Minibinder edits against a bacterial ATP-binding protein

A histidine, next to a cysteine on a helix, marked one side of the site on this bacterial ATP-binding protein. Beside that helix ran a leucine-rich strand flanked by aspartate-bearing loops. All structures and binding outcomes here came from a model, and none was measured.

Target sequence: MSGRPNPRHNITFCGFHATGKSSTAQVVARRMRRQLADFHDEVERRSRLNLYTIARIGRKPEQEDVETKLLADLSYRRETVVALDCASDNYLEAVESLGEVSYVVMLDPPFDAIWQRLEADRRYAALLSRHGRTGLYGMWKQSSASRQHADLLLTDPRLSILDAARLVLHCFFT

Starting minibinder, 64 residues: SIVEELLKELNASFSPEQVEERERLSKEYGLTEEQKEKTLRFLISYIRENGGKSDKFFSVFVKR

Here is the predicted structure of the unmutated complex.
């Protein structure tokens, strides 16, 4: 009836850094026996760049081309769990575009909780050094526009990765 | 009403502070009445299946 594909064909996870979206997507994909497409990992693989280099020196024009092509590829996938990268220049476009073919889950805890997680995890040291708390807060506010495309919002900062995955699976199958 | 009954059951599972925060977030996220009912039904079902006692699930919103 609708000209739009069934949103249950794919699941797309979005949210800011340190929300657990990649880890939650991995658990959900494994439990559903679906393929996982991690946007960050796939961009890195296709562009032969690593996350540390991108976070330290910023993005290059060639990375934007890879991201655009990846987004196009993902929009044709089925039975796939996608984890988006909020650092992508195409992030908001990706959430909107993939929302047409995905059930969209946003992990959206309060910024104070995100900040605590960023401080506690050495993987984010370069990100913290480059932007500071004020810069990351501004980035977080900009990324929150993806909220309008979410079908399921998980906002409690106390949810574990497994709790979040269980909620997603329960909602998806009921 | 069904919505009022669902709210009573859910509120009994959470502290007054959690109920207030959930209502604030529901308004912030612009949930329609249909989405509010769907969210409440999901939460009640989920809490019942998981022992009826986890207060950490109060902040989940189902829009579709």
């Amino acid at each position: 009836m609708s000209g739009r594909p069934n949103p249950r064909h794919n699941i797309t996870f979005c949210g800011f850094h340190a929300t657990g979206k990649s880890s939650t997507a991995q658990v959900v994909a494994r439990r559903m026996r679906r393929q996982l497409a991690d946007f960050h990992d796939e961009v890195e693989r296709r562009s032969r760049l690593n996350l540390y280099t991108i976070a330290r020196i910023g993005r290059k024009p060639e990375q934007e081309d890879v991201e655009t092509k990846l987004l196009a590829d993902l929009s044709y996938r089925r039975e796939t769990v996608v984890a988006l990268d909020c650092a992508s220049d195409n992030y908001l476009e990706a959430v909107e575009s993939l929302g047409e073919v995905s059930y969209v889950v946003m992990l959206d805890p309060p910024f104070d909780a995100i900040w605590q997680r960023l401080e506690a995890d050495r993987r984010y040291a370069a990100l913290l050094s480059r932007h500071g708390r004020t810069g990351l807060y501004g980035m977080w506010k900009q990324s929150s526009a993806s909220r309008q495309h979410a079908d399921l919002l998980l906002t409690d900062p106390r949810l574990s990765i497994l709790d979040a995955a269980r909620l997603v699976l329960h909602c998806f199958f009921t | 009403s069904i919505v009022e009954e669902l709210l009573k059951e859910l509120n009994a599972s959470f502290s007054p502070e959690q109920v207030e925060e959930r209502e604030r977030l529901s308004k912030e996220y612009g949930l329609t009445e249909e989405q509010k009912e769907k969210t409440l039904r999901f939460l009640i079902s989920y809490i019942r299946e998981n022992g009826g006692k986890s207060d950490k699930f109060f902040s989940v919103f189902v829009k579709r």

The binder's third helix lay against the target's helix around His170, its second helix reached the target's Arg147, and its tail paired with the target's backbone from Asp151 to Thr155. Each variant was built on the current lead, initially this starting design.

The first variant had glutamine in place of Val62, a binder strand residue touching the target's Cys171. Its predicted engagement with the target faded sharply. No reliable pose emerged, perhaps because a longer, polar side chain suited this nonpolar spot poorly.

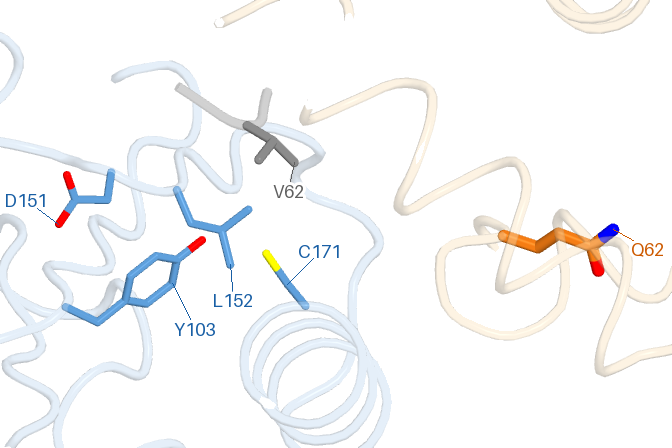
Glutamine in place of Val62, overlaid near Tyr103, Asp151, Leu152 and Cys171, with the old side chain gray, the new one orange and target residues blue. Each close-up shows one of several predicted models, with close polar atoms joined by dashes; the discussion ignores those that don't recur across predictions.

The binder was next changed by histidine in place of Tyr46 and glycine in place of Ser59. Tyr46 had rested on the target's Arg166, Leu167 and His170, while Ser59 had touched Asp156 and hydrogen-bonded to Thr155. No net effect on predicted binding followed, and the lead stayed. His46 reached only Leu167, and Gly59 kept just the backbone bonds to Thr155. The serine side chain looked dispensable, although the edits could have offset each other.

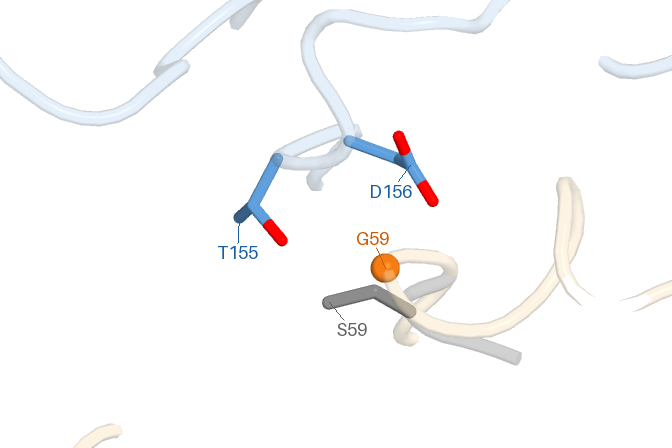
Glycine in place of Ser59, with the target's Thr155 and Asp156.

Valine in place of Arg64 altered the binder's last residue, which had a salt bridge to the target's Asp151 and backbone hydrogen bonds to Asp151 and Tyr103. Compared with the current lead, it produced far looser predicted binding. Valine still touched Asp151 but made none of those bonds, suggesting that the charge pair had helped pin down the tail.

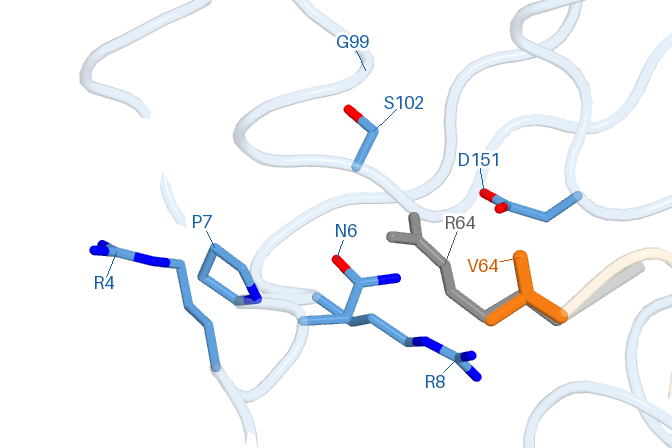
Valine in place of Arg64, with target residues including Arg8, Ser102 and Asp151.

Phenylalanine in place of Tyr46 removed the hydroxyl from the ring lying on the target's Arg166, Leu167 and His170. The model marked this as probably a better binder, and it became the current lead. Phe46 kept those neighbors and added a backbone hydrogen bond to His170. A plain ring may have settled more easily against the leucine and the arginine's hydrocarbon stem, with no hydroxyl to satisfy.

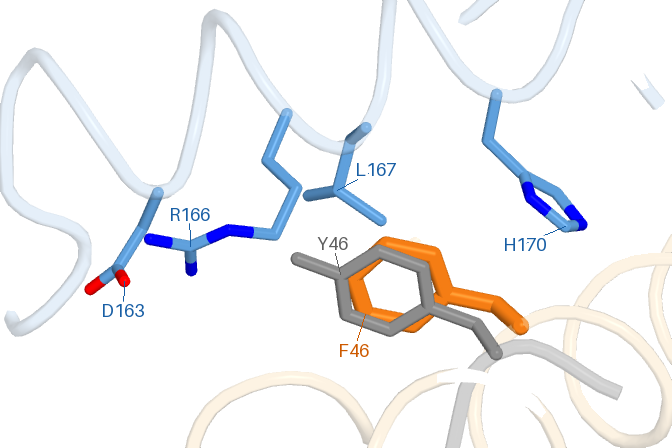
Phenylalanine in place of Tyr46, with the target's Asp163, Arg166, Leu167 and His170.

Tryptophan in place of Phe46 then enlarged the ring on that same target patch. If tested, the model indicated, it should come out behind the current lead. Trp46 touched the same residues but lacked the backbone bond to His170. Its extra bulk found no new partner and may have fitted less well.

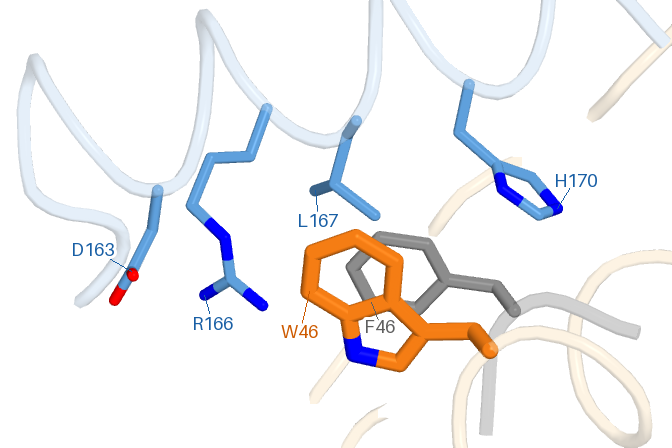
Tryptophan in place of Phe46, with the target's Asp163, Arg166, Leu167 and His170.

Another variant combined alanine in place of Gln18, which had no lasting target contact, with tyrosine in place of Phe57, a loop residue against the target's Leu159, Asp163 and Leu167. Applied to the current lead, the pair favored predicted binding, and both edits were carried forward. Tyr57 kept those contacts and hydrogen-bonded to Asp163 and Arg166, while Ala18 made no steady contact. A hydroxyl among charged neighbors was a plausible explanation, but neither edit was tried alone.

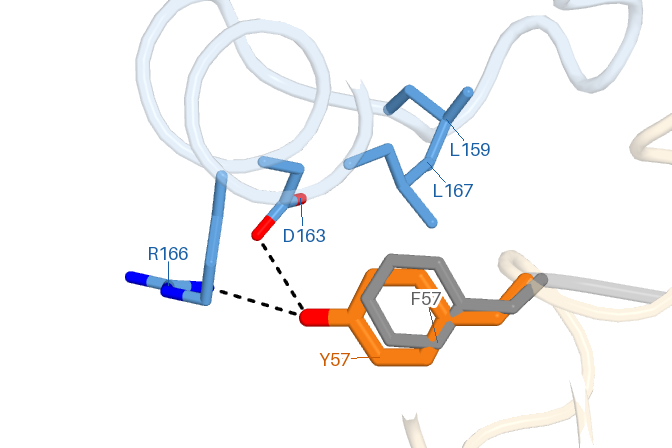
Tyrosine in place of Phe57, with the target's Leu159, Asp163, Arg166 and Leu167.

Methionine in place of Glu49 changed a third-helix residue that leaned on the target's His170. This variant's computed engagement fell steeply, and the model could not place it with confidence. The position may have needed a polar group beside the histidine, though there was no pose to check this against.

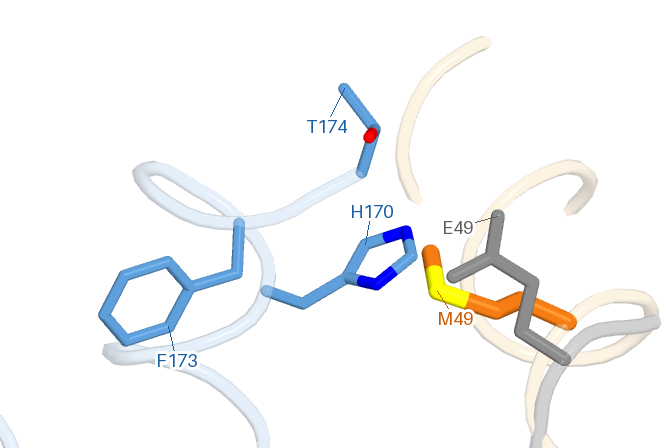
Methionine in place of Glu49, overlaid near the target's His170, Phe173 and Thr174.

The binder's strand was changed by glutamine in place of Phe61, which had paired with the backbone of the target's Leu153 and covered Leu153 and Thr155. A large predicted impairment followed. The binder adopted a different pose, with Gln61 holding no steady contact. Glutamine could in principle make the same backbone bond, so the ring had probably helped keep the strands together.

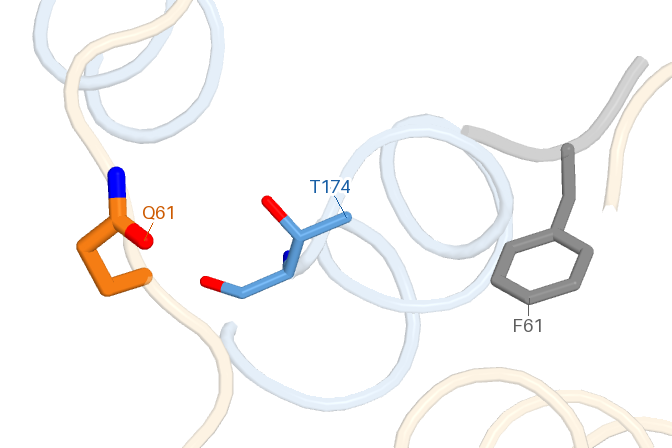
Glutamine in place of Phe61, in an overlay showing the target's Thr174.

Next came alanine in place of Leu40, proline in place of Phe58 and glycine in place of Ser59. In the current lead, Leu40 and Phe58 had no steady target contact, and Ser59 bonded to the target's Thr155 through its backbone. The combination produced tighter modelled binding and became the current lead. Contacts at the edited positions were unchanged. The backbone of the binder's Asp55 gained a hydrogen bond to the target's Arg158, while Tyr57 let go of Asp163 and Lys63 lost some contact with Asp151. Proline and glycine may have reshaped the loop into the strand, but no single edit could be credited.

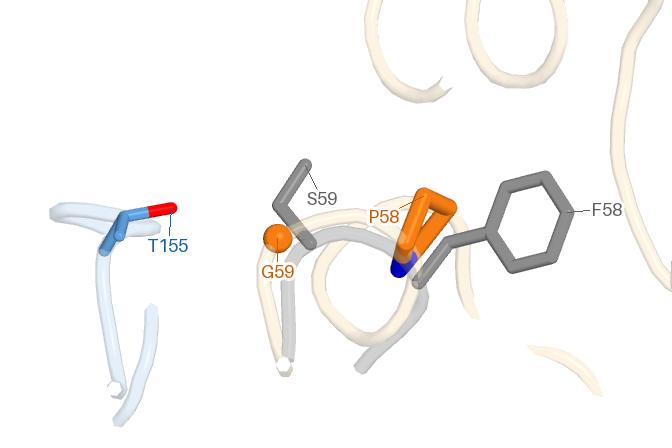
Glycine in place of Ser59 and proline in place of Phe58, with the target's Thr155.

Glutamine in place of Glu49 removed the charge beside the target's His170. The prediction was a probably neutral change, and it was not kept. Gln49 still leaned on the histidine. Taken with the methionine result, this suggested that polarity mattered more here than negative charge.

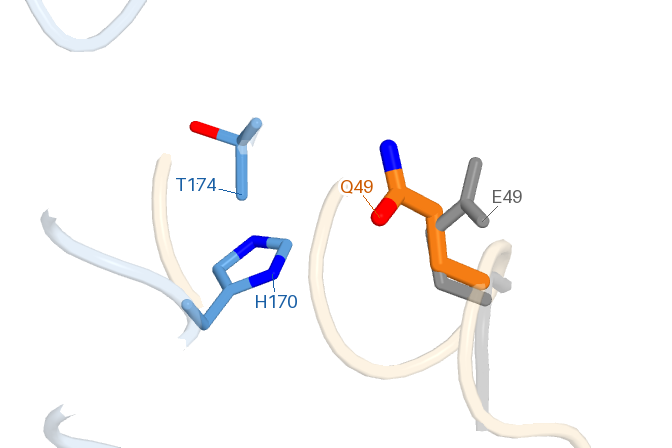
Glutamine in place of Glu49, with the target's His170 and Thr174.

Glutamate in place of Asn50 put a charge where the binder had only grazed the target's Arg166. It was expected to come out behind the current lead. Glu50 did form a salt bridge with Arg166, and the binder's Glu49 gained a hydrogen bond to His170. However, the binder's Lys56 lost contact with the target's Asp156 and Leu159, and its Glu21 came close to the like-charged Asp156. Those costs may have outweighed the new charge pair.

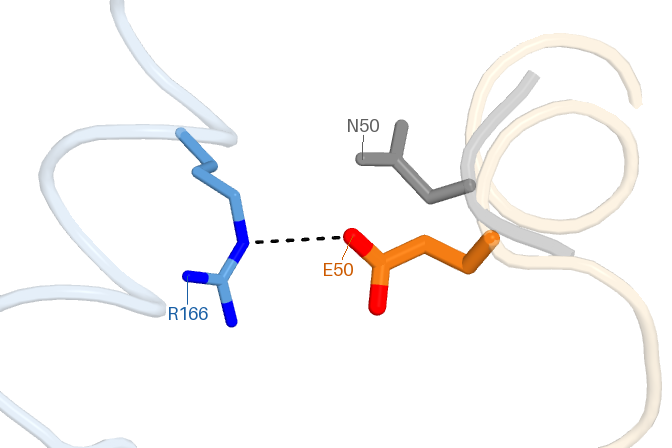
Glutamate in place of Asn50, with the target's Arg166.

One variant carried phenylalanine in place of Asn50, serine in place of Gly59 and proline in place of Val62. In the current lead, Asn50 brushed the target's Arg166, Gly59 bonded to Thr155, and Val62 lightly touched Tyr103, Asp151 and Leu152. Together the edits strongly disfavored predicted binding, leaving no trustworthy pose. Proline was a natural suspect, since it lacks a backbone NH and disrupts strands, but its effect was not isolated.

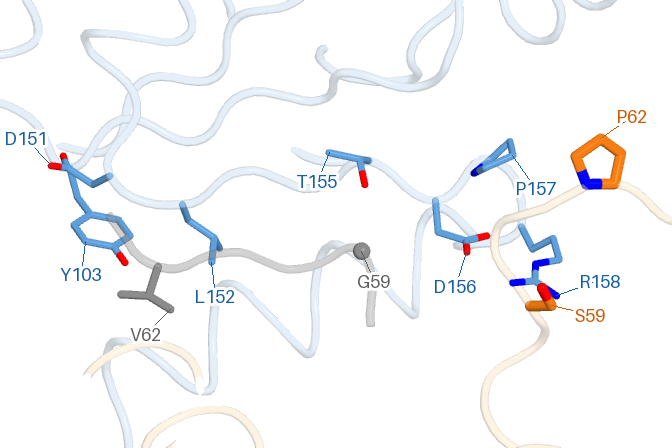
Serine in place of Gly59 and proline in place of Val62, overlaid near target residues including Asp151, Leu152 and Thr155.

Valine in place of Leu25 and aspartate in place of Glu49 shortened side chains that had, respectively, grazed the target's Thr155 and rested on His170. Predicted engagement remained steady, and the lead was retained. Both new residues kept those contacts. The binder's Arg64 gained a hydrogen bond to the backbone of the target's Ser102, while its Tyr29 left Thr155. Position 49 again appeared to accept another polar residue.

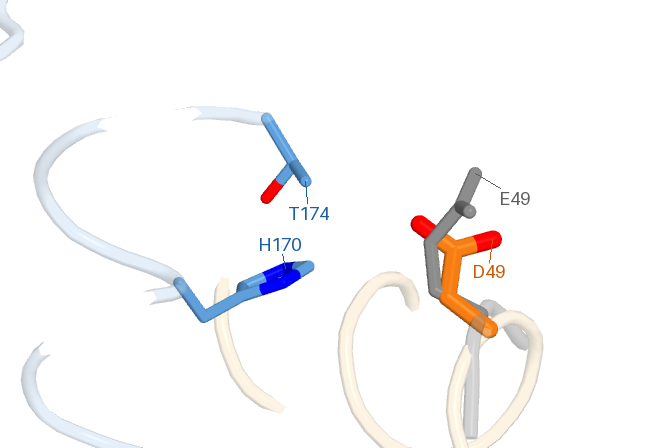
Aspartate in place of Glu49, with the target's His170 and Thr174.

The binder was then changed by glutamine in place of Lys56 and histidine in place of Phe61. Lys56 had lain along the target's Asp156, Arg158 and Leu159 and formed a salt bridge with Asp163, while Phe61 had covered Leu153 and Thr155. Computed binding was severely impaired. Gln56 only skimmed the target, and His61 kept its hold on Leu153 but lost Thr155. The binder's Pro58 and Lys63 gained contacts with Asp156 and Asp151, respectively. The missing charge, the more polar ring, or both could have explained the decline.

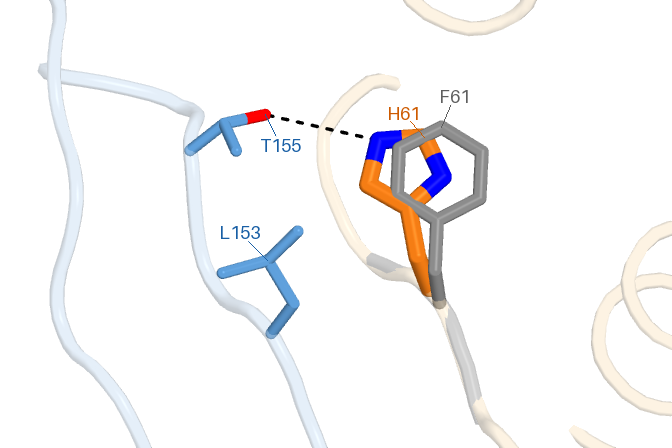
Histidine in place of Phe61, with the target's Leu153 and Thr155.

Threonine in place of Gly59, isoleucine in place of Val62 and glutamate in place of Lys63 all fell along the tail. Gly59 had bonded to the target's Thr155, Val62 had made only light contacts, and Lys63 had hydrogen-bonded to the backbones of Arg147 and Asp151. Relative to the current lead, modelled binding was far looser, with no dependable pose. Added bulk may have crowded the paired strands, or Glu63 may have been repelled by Asp151.

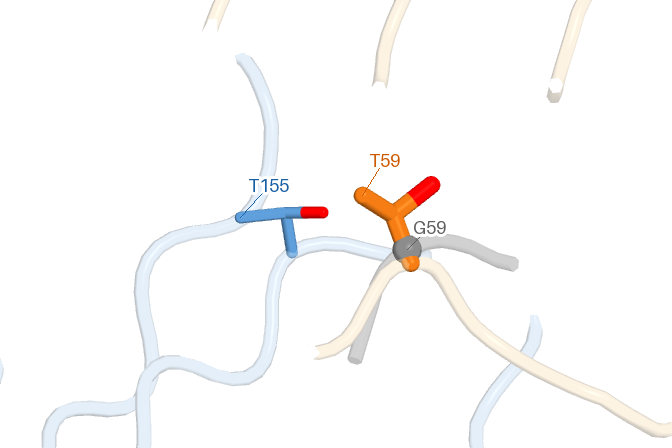
Threonine in place of Gly59, overlaid near the target's Thr155.

Proline in place of Glu49 came with arginine in place of Lys56, altering the residues that touched the target's His170 and bridged to Asp163. The model rated this as probably a much worse binder. The pose shifted, and neither new residue held a steady contact. The binder's Asp55 lost its bond to Arg158, and Phe61 no longer lay on Leu153. Proline could have distorted the third helix, although the arginine's share remained unknown.

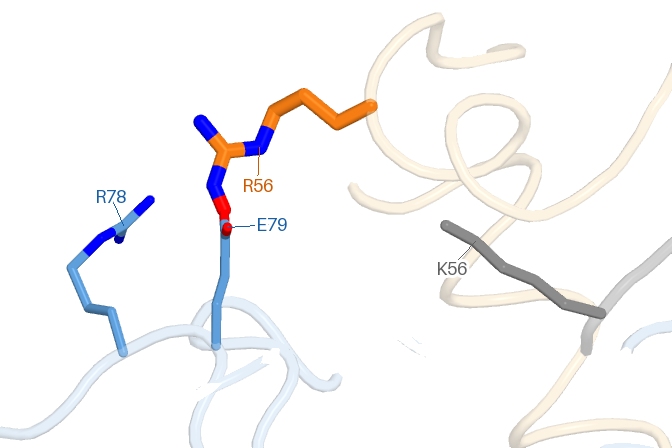
Arginine in place of Lys56, in an overlay showing the target's Arg78 and Glu79.

Tryptophan in place of Phe46 was tried on the current lead too, where the ring still lay on the target's Arg166, Leu167 and His170. It was predicted to finish behind the lead. This time Trp46 kept the backbone bond to His170, so losing that bond could not explain both tryptophan results. The binder's Lys56 slipped off the target's Asp156 and Leu159, consistent with a ring too large for the fit.

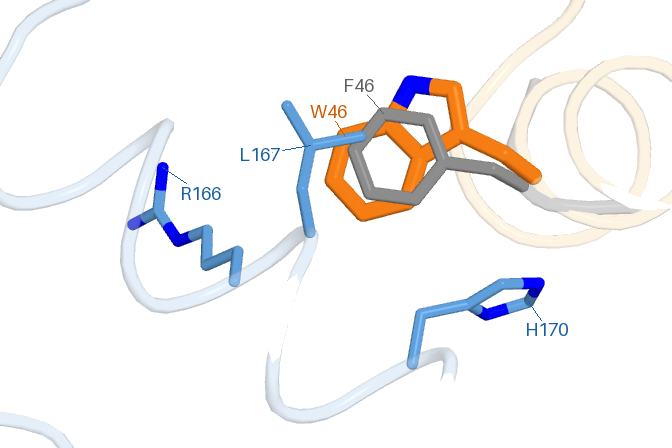
Tryptophan in place of Phe46, with the target's Arg166, Leu167 and His170.

The best design overall carried Ala18, Ala40, Phe46, Tyr57, Pro58 and Gly59. It had a confidently modelled interface and was predicted to bind far better than the start.

Final sequence: SIVEELLKELNASFSPEAVEERERLSKEYGLTEEQKEKTARFLISFIRENGGKSDKYPGVFVKR

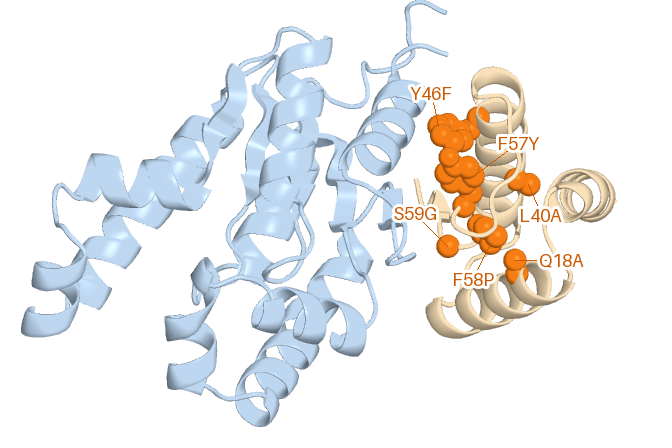
The whole final complex, with the target pale blue, the binder pale orange and side chains that differ from the start as orange spheres.

Along the target's strand, the predictions favored backbone pairing from binder positions 59, 61, 63 and 64, with phenylalanine at 61 covering Leu153 and Thr155, valine at 62, and arginine at 64 meeting Asp151. On the target's helix, they favored phenylalanine over tyrosine or tryptophan at binder position 46, and a polar residue, charged or not, at 49 beside His170. The binder's Tyr29, Phe42 and Val60 supplied further packing but were never edited.

In the binder's loop, the preferred design kept Lys56 paired with the target's Asp163, followed by Tyr57 against Leu159, then Pro58 and Gly59, though these were only ever varied alongside other edits. The predictions argued against glutamine at 61 or 62, methionine at 49, valine at 64 and glutamate at 50, despite its salt bridge. Less certainly, they also argued against proline within the contacting helix or strand.